Student: The target is an archaeal mannose-6-phosphate isomerase type II C-terminal domain-containing protein: MKIIDKPWGREISLFNNGHVRAKIIEINPGQKLSLQYHNKKIEFLAWIDGSGEIILGNKKRAYNKDTDNKGVMIFPKTRHRFMSTKTEKVRYLELSVGSDLDIIRIEDNYGRINE

The starting binder is a nanobody: QVQLVESGGGLVQAGGSLRLSCAASGRLDNVEAMGWFRQAQGKEREFVATIFLGDSYTYYTNSVKGRFTISRDDATNTVYLQMNSLKPEDTAIYYCAALLHKDNTSVTRPSDYDYWGQGTQVTVSS

In silico complex, binder last:
Amino acid sequence: MKIIDKPWGREISLFNNGHVRAKIIEINPGQKLSLQYHNKKIEFLAWIDGSGEIILGNKKRAYNKDTDNKGVMIFPKTRHRFMSTKTEKVRYLELSVGSDLDIIRIEDNYGRINE
Amino acid sequence: QVQLVESGGGLVQAGGSLRLSCAASGRLDNVEAMGWFRQAQGKEREFVATIFLGDSYTYYTNSVKGRFTISRDDATNTVYLQMNSLKPEDTAIYYCAALLHKDNTSVTRPSDYDYWGQGTQVTVSS
């Protein structure tokens, strides 16, 4: 398994053959990933533990030990953002099919010019 | 090819309003989004606002939220920037830009935009 540190937390790569990926996304308290979408990439996101929220399209959904934590599909062109809460980290499982270069970023708090 | 023509710039007192227009023509079927950028004297071009042509989703830089509104007239392929409550800090050349459908881009990054208008000057006096 490979661990990739990020300004907001870390990614733990479980599998990656260039087309299919599985990873754990750990988000430190009070942090958020970019608001983005994909042209062709399809993702599945499932909550593992901790406390977070996601934006999916025009809706916000909370994930914690007290919520209905059904996993979600993220289809092409759907704007999304993954976040922790202010006080707790959160972990998500992400499965995806498509290219890692298939990203259109709308808002990015960390200036990821080199990614 | 896409051509963009801005209009509506000018001199206005602080607190005033202006509406910028960007008329788009040419091959628009591959345009994902249109945006407004601005460049003040001696500074780099910075993001102001964007509108996605598929669903009219809009996004604004923080300093203009609640004051500026980007909109589109589909019948005329014209994008507007309504600028209210103008401040001297809004003084700049305003550019319309078109982002083609492609991967690994950011709507806030000027270098990712494929077509640009000539710019229109907005000057806000105190």

How does it sit?

Tutor: All structures and binding outcomes here come from prediction, not measurement. Numbering runs sequentially along each chain, without an antibody scheme.

In the binder's CDR3, Asn104, Thr105 and Val107 form backbone hydrogen bonds along target Leu101, Ile103 and Arg105, much as strands pair in a sheet. Binder residues 101 to 103 meet target Asn39. In CDR2, Phe52, Tyr57 and Tyr59 gather around target Ile106, while Asp55 forms a salt bridge with target Arg79. From CDR1, Glu32 hydrogen-bonds to target Tyr37.

Student: Is it true that K102T+T105R would leave binding unaffected?

Tutor: No, predicted binding drops sharply. Binder Lys102 and Thr105 make backbone hydrogen bonds at the start, but the variant has no reliable pose to compare. Arginine may be too bulky for the paired strand, though either change could be responsible. The starting design remains the current lead.

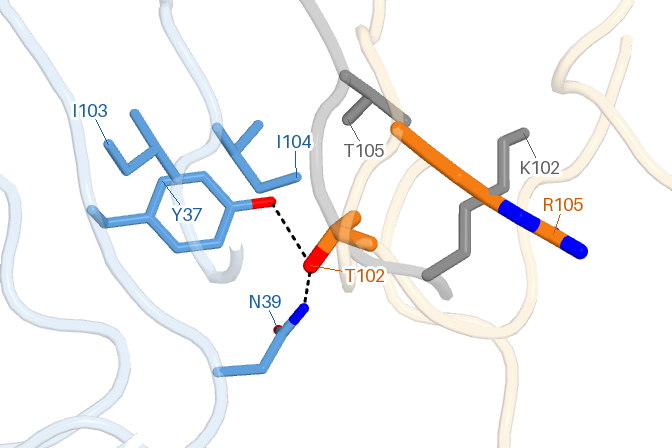
K102T+T105R, with old side chains in gray, new ones in orange, and target Tyr37, Asn39, Ile103 and Ile104 in blue. Throughout, dashed lines are the polar contacts of just the one model drawn; the text follows the consensus of the predictions, so the two can differ.

Student: Tell me whether F52I+Y57H+D103N binds better or worse than the current lead.

Tutor: Neither; predicted binding is about equal, so the lead stays. Binder positions 52 and 57 stop packing against target Ile106, although His57 hydrogen-bonds to target Arg79. Binder Asn103 loses the bond to target Asn39 but removes a negative charge beside target Asp102. With new hydrogen bonds elsewhere, gains and losses may cancel.

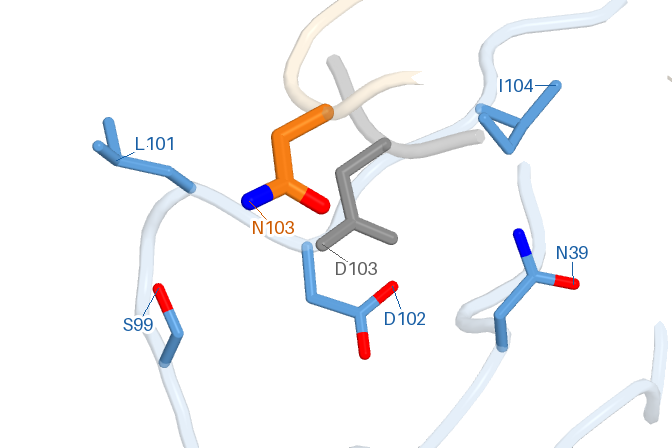
D103N beside target Asn39, Leu101 and Asp102.

Student: Could F52Y+Y57D+S106Y weaken the interaction?

Tutor: Yes, it is predicted to weaken it greatly, leaving no trustworthy pose, and is dropped. Binder Tyr57 covers target Arg79 and Ile106 in the lead, and aspartate would be a poor substitute for that ring. The two new tyrosines also add bulk, so the cause is unresolved.

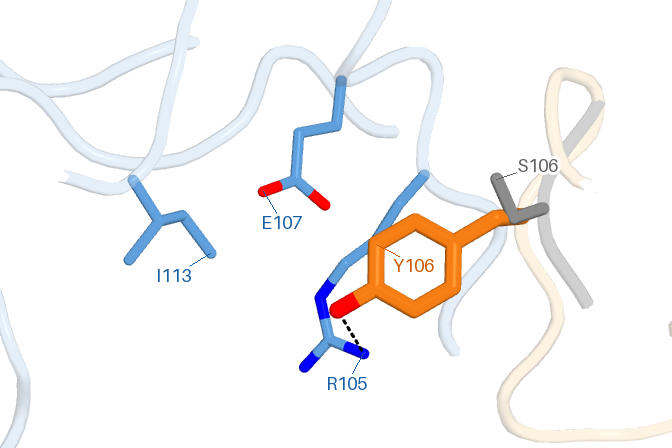
S106Y beside target Arg105, Glu107 and Ile113.

Student: Evaluate G54F+D103E+N104D: better binder, worse binder, or equivalent?

Tutor: A better binder by prediction, and now the current lead. Where glycine had no steady contact, binder Phe54 rests against target Tyr37 and Lys77. Binder Asp104 keeps its backbone bonds and adds a salt bridge to target Arg105. Binder Glu103 lies against target Leu101 and Asp102, while two hydrogen bonds to target Asn39 disappear. The new ring and charge pair both plausibly help, but neither is tested alone here.

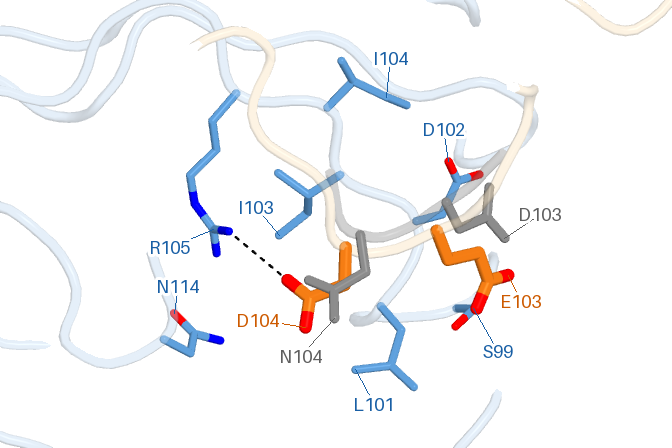
D103E+N104D beside target Leu101, Asp102, Ile103 and Arg105.

Student: Good or bad for binding: E103L+S106Q+V107L?

Tutor: Very bad in the prediction, and the lead holds. No dependable pose emerges. All three changes fall along the stretch that pairs with the target's backbone, where binder Val107 also touches target Ile106. Leucine favors strands less than valine does, which is one possible cause.

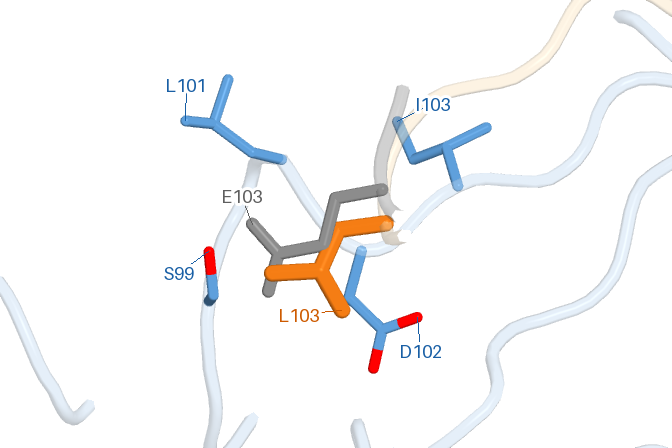
E103L overlaid on the earlier pose, near target Ser99, Leu101 and Asp102.

Student: Is it true that E32M+F54H+S106T would leave binding unaffected?

Tutor: No, computed binding drops, so these are set aside. Binder Met32 touches target Ile104 but gives up glutamate's hydrogen bond to target Tyr37 and salt bridge to target Lys77. Binder His54 only grazes that lysine. These losses probably outweigh the closer contact of binder Thr106 with target Arg105.

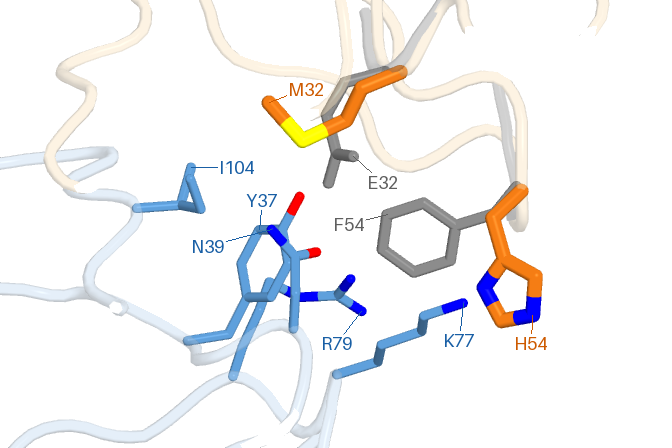
E32M+F54H beside target Tyr37, Lys77 and Ile104.

Student: Does D55T+Y59S+R109G leave binding better or worse than the current lead?

Tutor: Far worse, as modelled, with no settled pose, so the lead stands. The changes remove the binder's charge partner for target Arg79, a ring against target Ile106 and Glu107, and a side chain reaching target Asn114 and Glu115. Their separate costs are unknown.

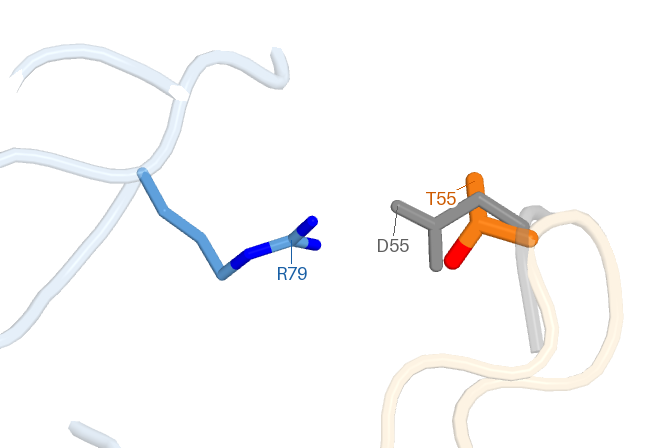
D55T overlaid on the earlier pose, near target Arg79.

Student: Could K102F weaken the interaction?

Tutor: Yes, the predicted loss is large, and lysine stays. Binder Lys102 only brushes target Asn39 and Ile104, yet this single change leaves no credible pose. Those light contacts don't explain it; perhaps a rigid ring crowds the site or reshapes the loop.

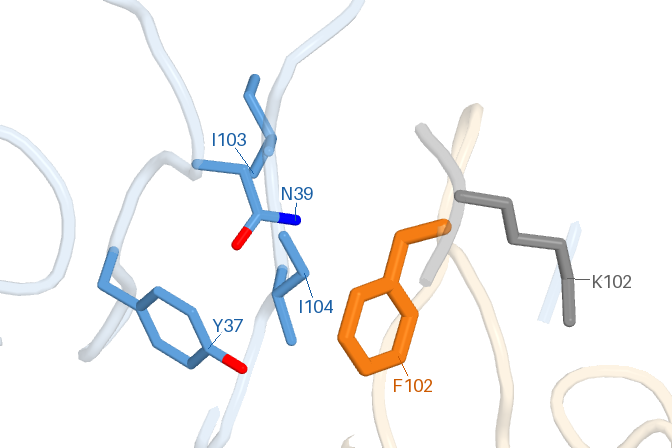
K102F overlaid on the earlier pose, near target Tyr37, Asn39 and Ile104.

Student: Evaluate F54Q+Y57Q+Y59K: better, worse, or equivalent?

Tutor: A much worse binder by prediction, and not kept. Three binder rings that cover target Tyr37, Lys77, Arg79, Ile106 and Glu107 become flexible polar chains. Losing so much packing at once probably explains why no convincing pose remains.

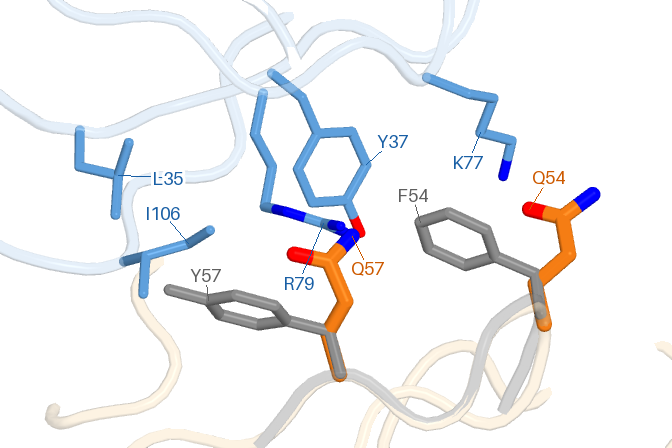
F54Q+Y57Q overlaid on the earlier pose, near target Tyr37, Lys77, Arg79 and Ile106.

Student: Good or bad for binding: H101R?

Tutor: Good, the prediction says, and it becomes the current lead. Binder His101 only skims target Asn39 and Lys77, whereas the longer arginine settles against Asn39. That contact apparently outweighs bringing a positive charge near the lysine.

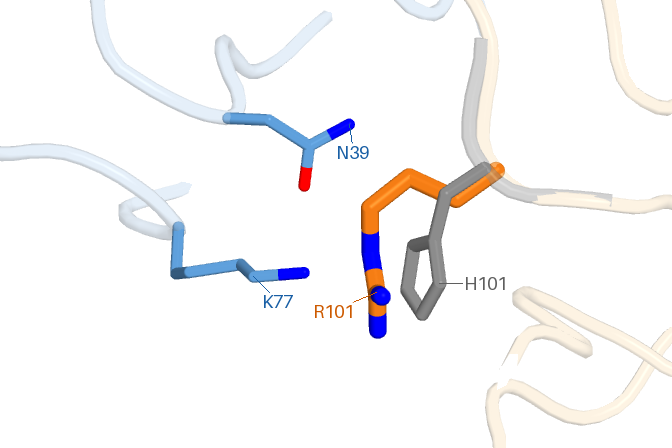
H101R beside target Asn39 and Lys77.

Student: Is it true that E32I+Y59F+S106T would leave binding unaffected?

Tutor: No, binding is expected to drop, so the lead is unchanged. Binder Ile32 loses the polar links to target Tyr37 and Lys77. Binder Phe59 keeps its packing but loses the hydrogen bond to target Glu107. Binder Thr106 gains contact with target Arg105 and Ile113, apparently too little to compensate. Both rounds replacing binder Glu32 fare worse, though neither isolates it.

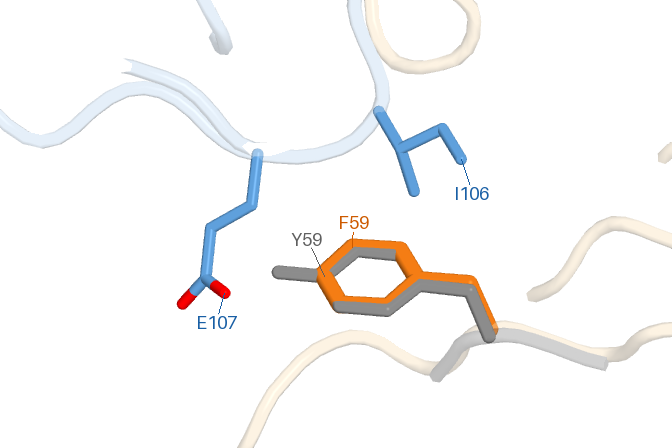
Y59F beside target Ile106 and Glu107.

Student: Tell me whether F52G+F54Y+Y59F binds better or worse than the current lead.

Tutor: Far worse in the prediction, and it is discarded. There is no reliable pose to inspect. Glycine deletes the binder ring that spans target Tyr37 and Ile106, a likely cost, but the hydroxyl added at binder position 54 or removed at 59 may also matter.

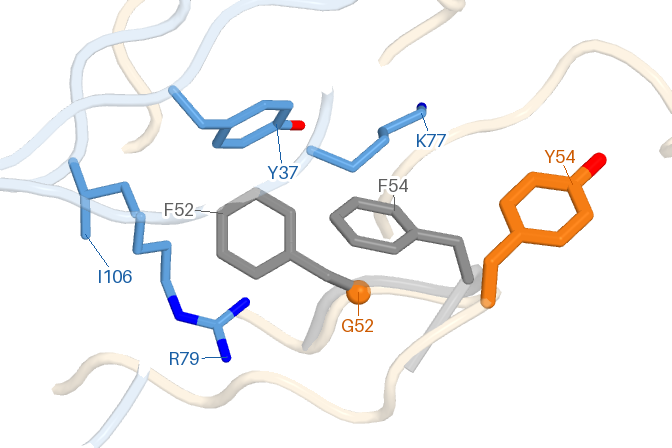
F52G+F54Y overlaid on the earlier pose, near target Tyr37, Lys77 and Ile106.

Student: Could T105V+D112H weaken the interaction?

Tutor: Unlikely; it is predicted to strengthen it, and both changes enter the current lead. Binder Val105 keeps the backbone bonds to target Ile103 and Arg105 and now nestles against target Ile104. Swapping threonine's hydroxyl for a methyl preserves the branched shape and suits that nonpolar neighbor. Binder Glu32 also gains a hydrogen bond to target Asn39. Binder position 112 has no steady contact before or after, so valine seems the likelier contributor.

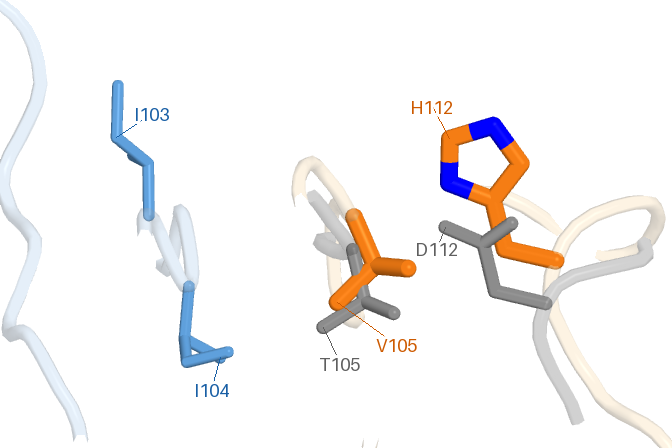
T105V+D112H, with target Ile103 and Ile104.

Student: Evaluate L53W+K102N+S106T: better, worse, or equivalent?

Tutor: Better, as computed, making this the current lead. Binder Thr106 presses against target Arg105, which serine hardly reached. Binder Asn102 lightly touches target Asn39 and residues 101 to 104, and Trp53, like the leucine before it, has no steady contact. Elsewhere, binder Arg101 no longer sits close to target Lys77, and binder Glu32 shifts its packing from target Tyr37 to Ile104. Credit is uncertain, especially as S106T also appears in two losing rounds.

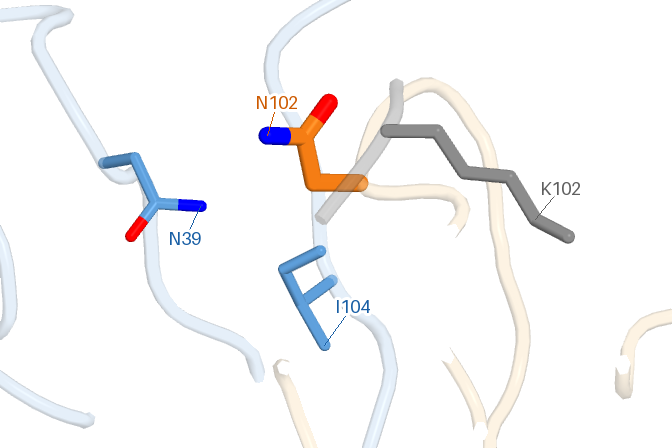
K102N beside target Asn39 and Ile104.

Student: Good or bad for binding: F54E?

Tutor: Bad, with a large predicted loss, so phenylalanine stays. Binder Glu54 forms a salt bridge with target Lys77, but the ring's packing against that lysine and target Tyr37 is gone. This single change suggests that covering the patch matters more than matching its charge, perhaps because exposed salt bridges compete with water.

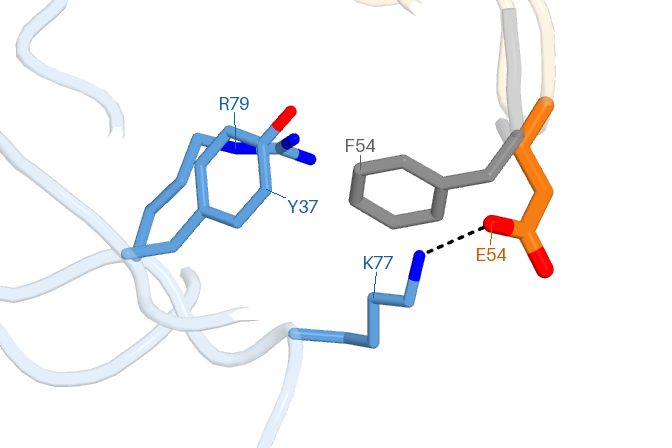
F54E beside target Tyr37, Lys77 and Arg79.

Student: Is it true that N102Q+V107I+R109Y would leave binding unaffected?

Tutor: Yes, predicted binding is essentially unaffected, and the lead stays. Binder Gln102 keeps the same light contacts, and Ile107, branched like valine, still bonds to target Arg105's backbone and touches target Ile106. Binder Tyr109 gives up target Glu115 and only grazes target Arg112, suggesting the Glu115 contact is dispensable.

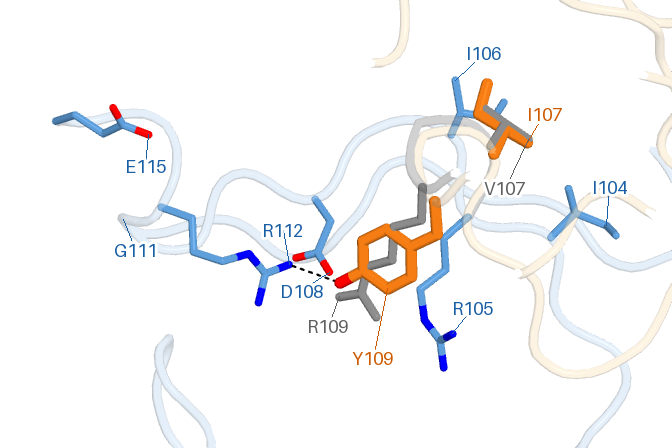
V107I+R109Y beside target Arg105, Ile106, Arg112 and Glu115.

Student: Could F54V+Y59R+R109K weaken the interaction?

Tutor: Yes, it is expected to weaken it severely, and is not kept. No dependable pose remains. The binder loses its ring against target Tyr37 and Lys77 and another against target Ile106 and Glu107. These seem likelier causes than the mild swap of arginine for lysine.

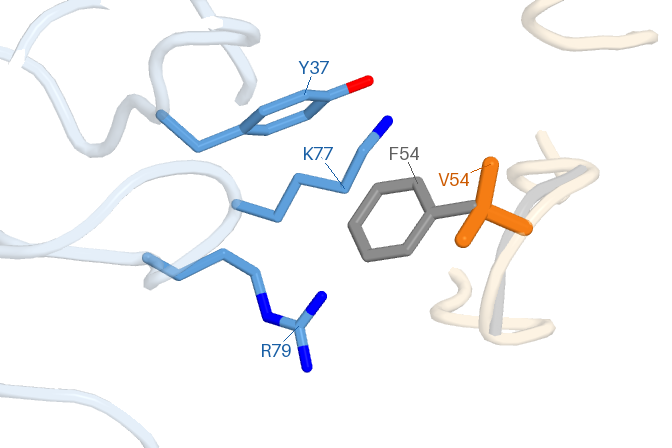
F54V overlaid on the earlier pose, near target Tyr37, Lys77 and Arg79.

Student: Which design comes out best overall?

Tutor: The one carrying L53W+G54F+H101R+K102N+D103E+N104D+T105V+S106T+D112H. It has a confidently modelled interface and is predicted to bind far better than the start: QVQLVESGGGLVQAGGSLRLSCAASGRLDNVEAMGWFRQAQGKEREFVATIFWFDSYTYYTNSVKGRFTISRDDATNTVYLQMNSLKPEDTAIYYCAALLRNEDVTVTRPSHYDYWGQGTQVTVSS

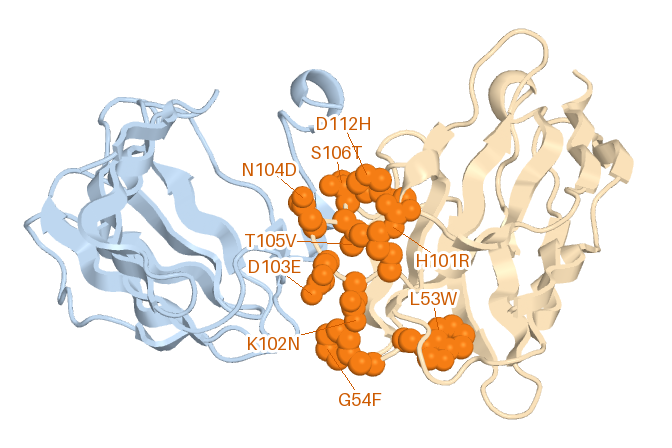
The whole final complex, with the target pale blue, the binder pale orange and side chains that differ from the start as orange spheres.

Student: What does this target want from a binder?

Tutor: The predictions favor a CDR3 that pairs its backbone with target Leu101, Ile103 and Arg105. Along it, they favor an acid at binder position 104 and threonine at 106, both meeting target Arg105, and branched nonpolar residues at binder positions 105 and 107, against target Ile104 and Ile106. Arginine does better than histidine at binder position 101, and 102 accommodates lysine, asparagine or glutamine.

They also favor an aromatic CDR2, with Phe54 over target Tyr37 and Lys77, and binder Phe52, Tyr57 and Tyr59 around target Ile106. Two binder acids complete that face: Asp55 pairs with target Arg79, and Glu32 hydrogen-bonds to target Tyr37 and Asn39.

The clearest things to avoid in the binder are phenylalanine at 102 and glutamate at 54, each predicted to be very costly alone. Combined changes also argue, less directly, against a nonpolar residue at 32, arginine at 105, and trading the CDR2 rings for tiny or charged side chains.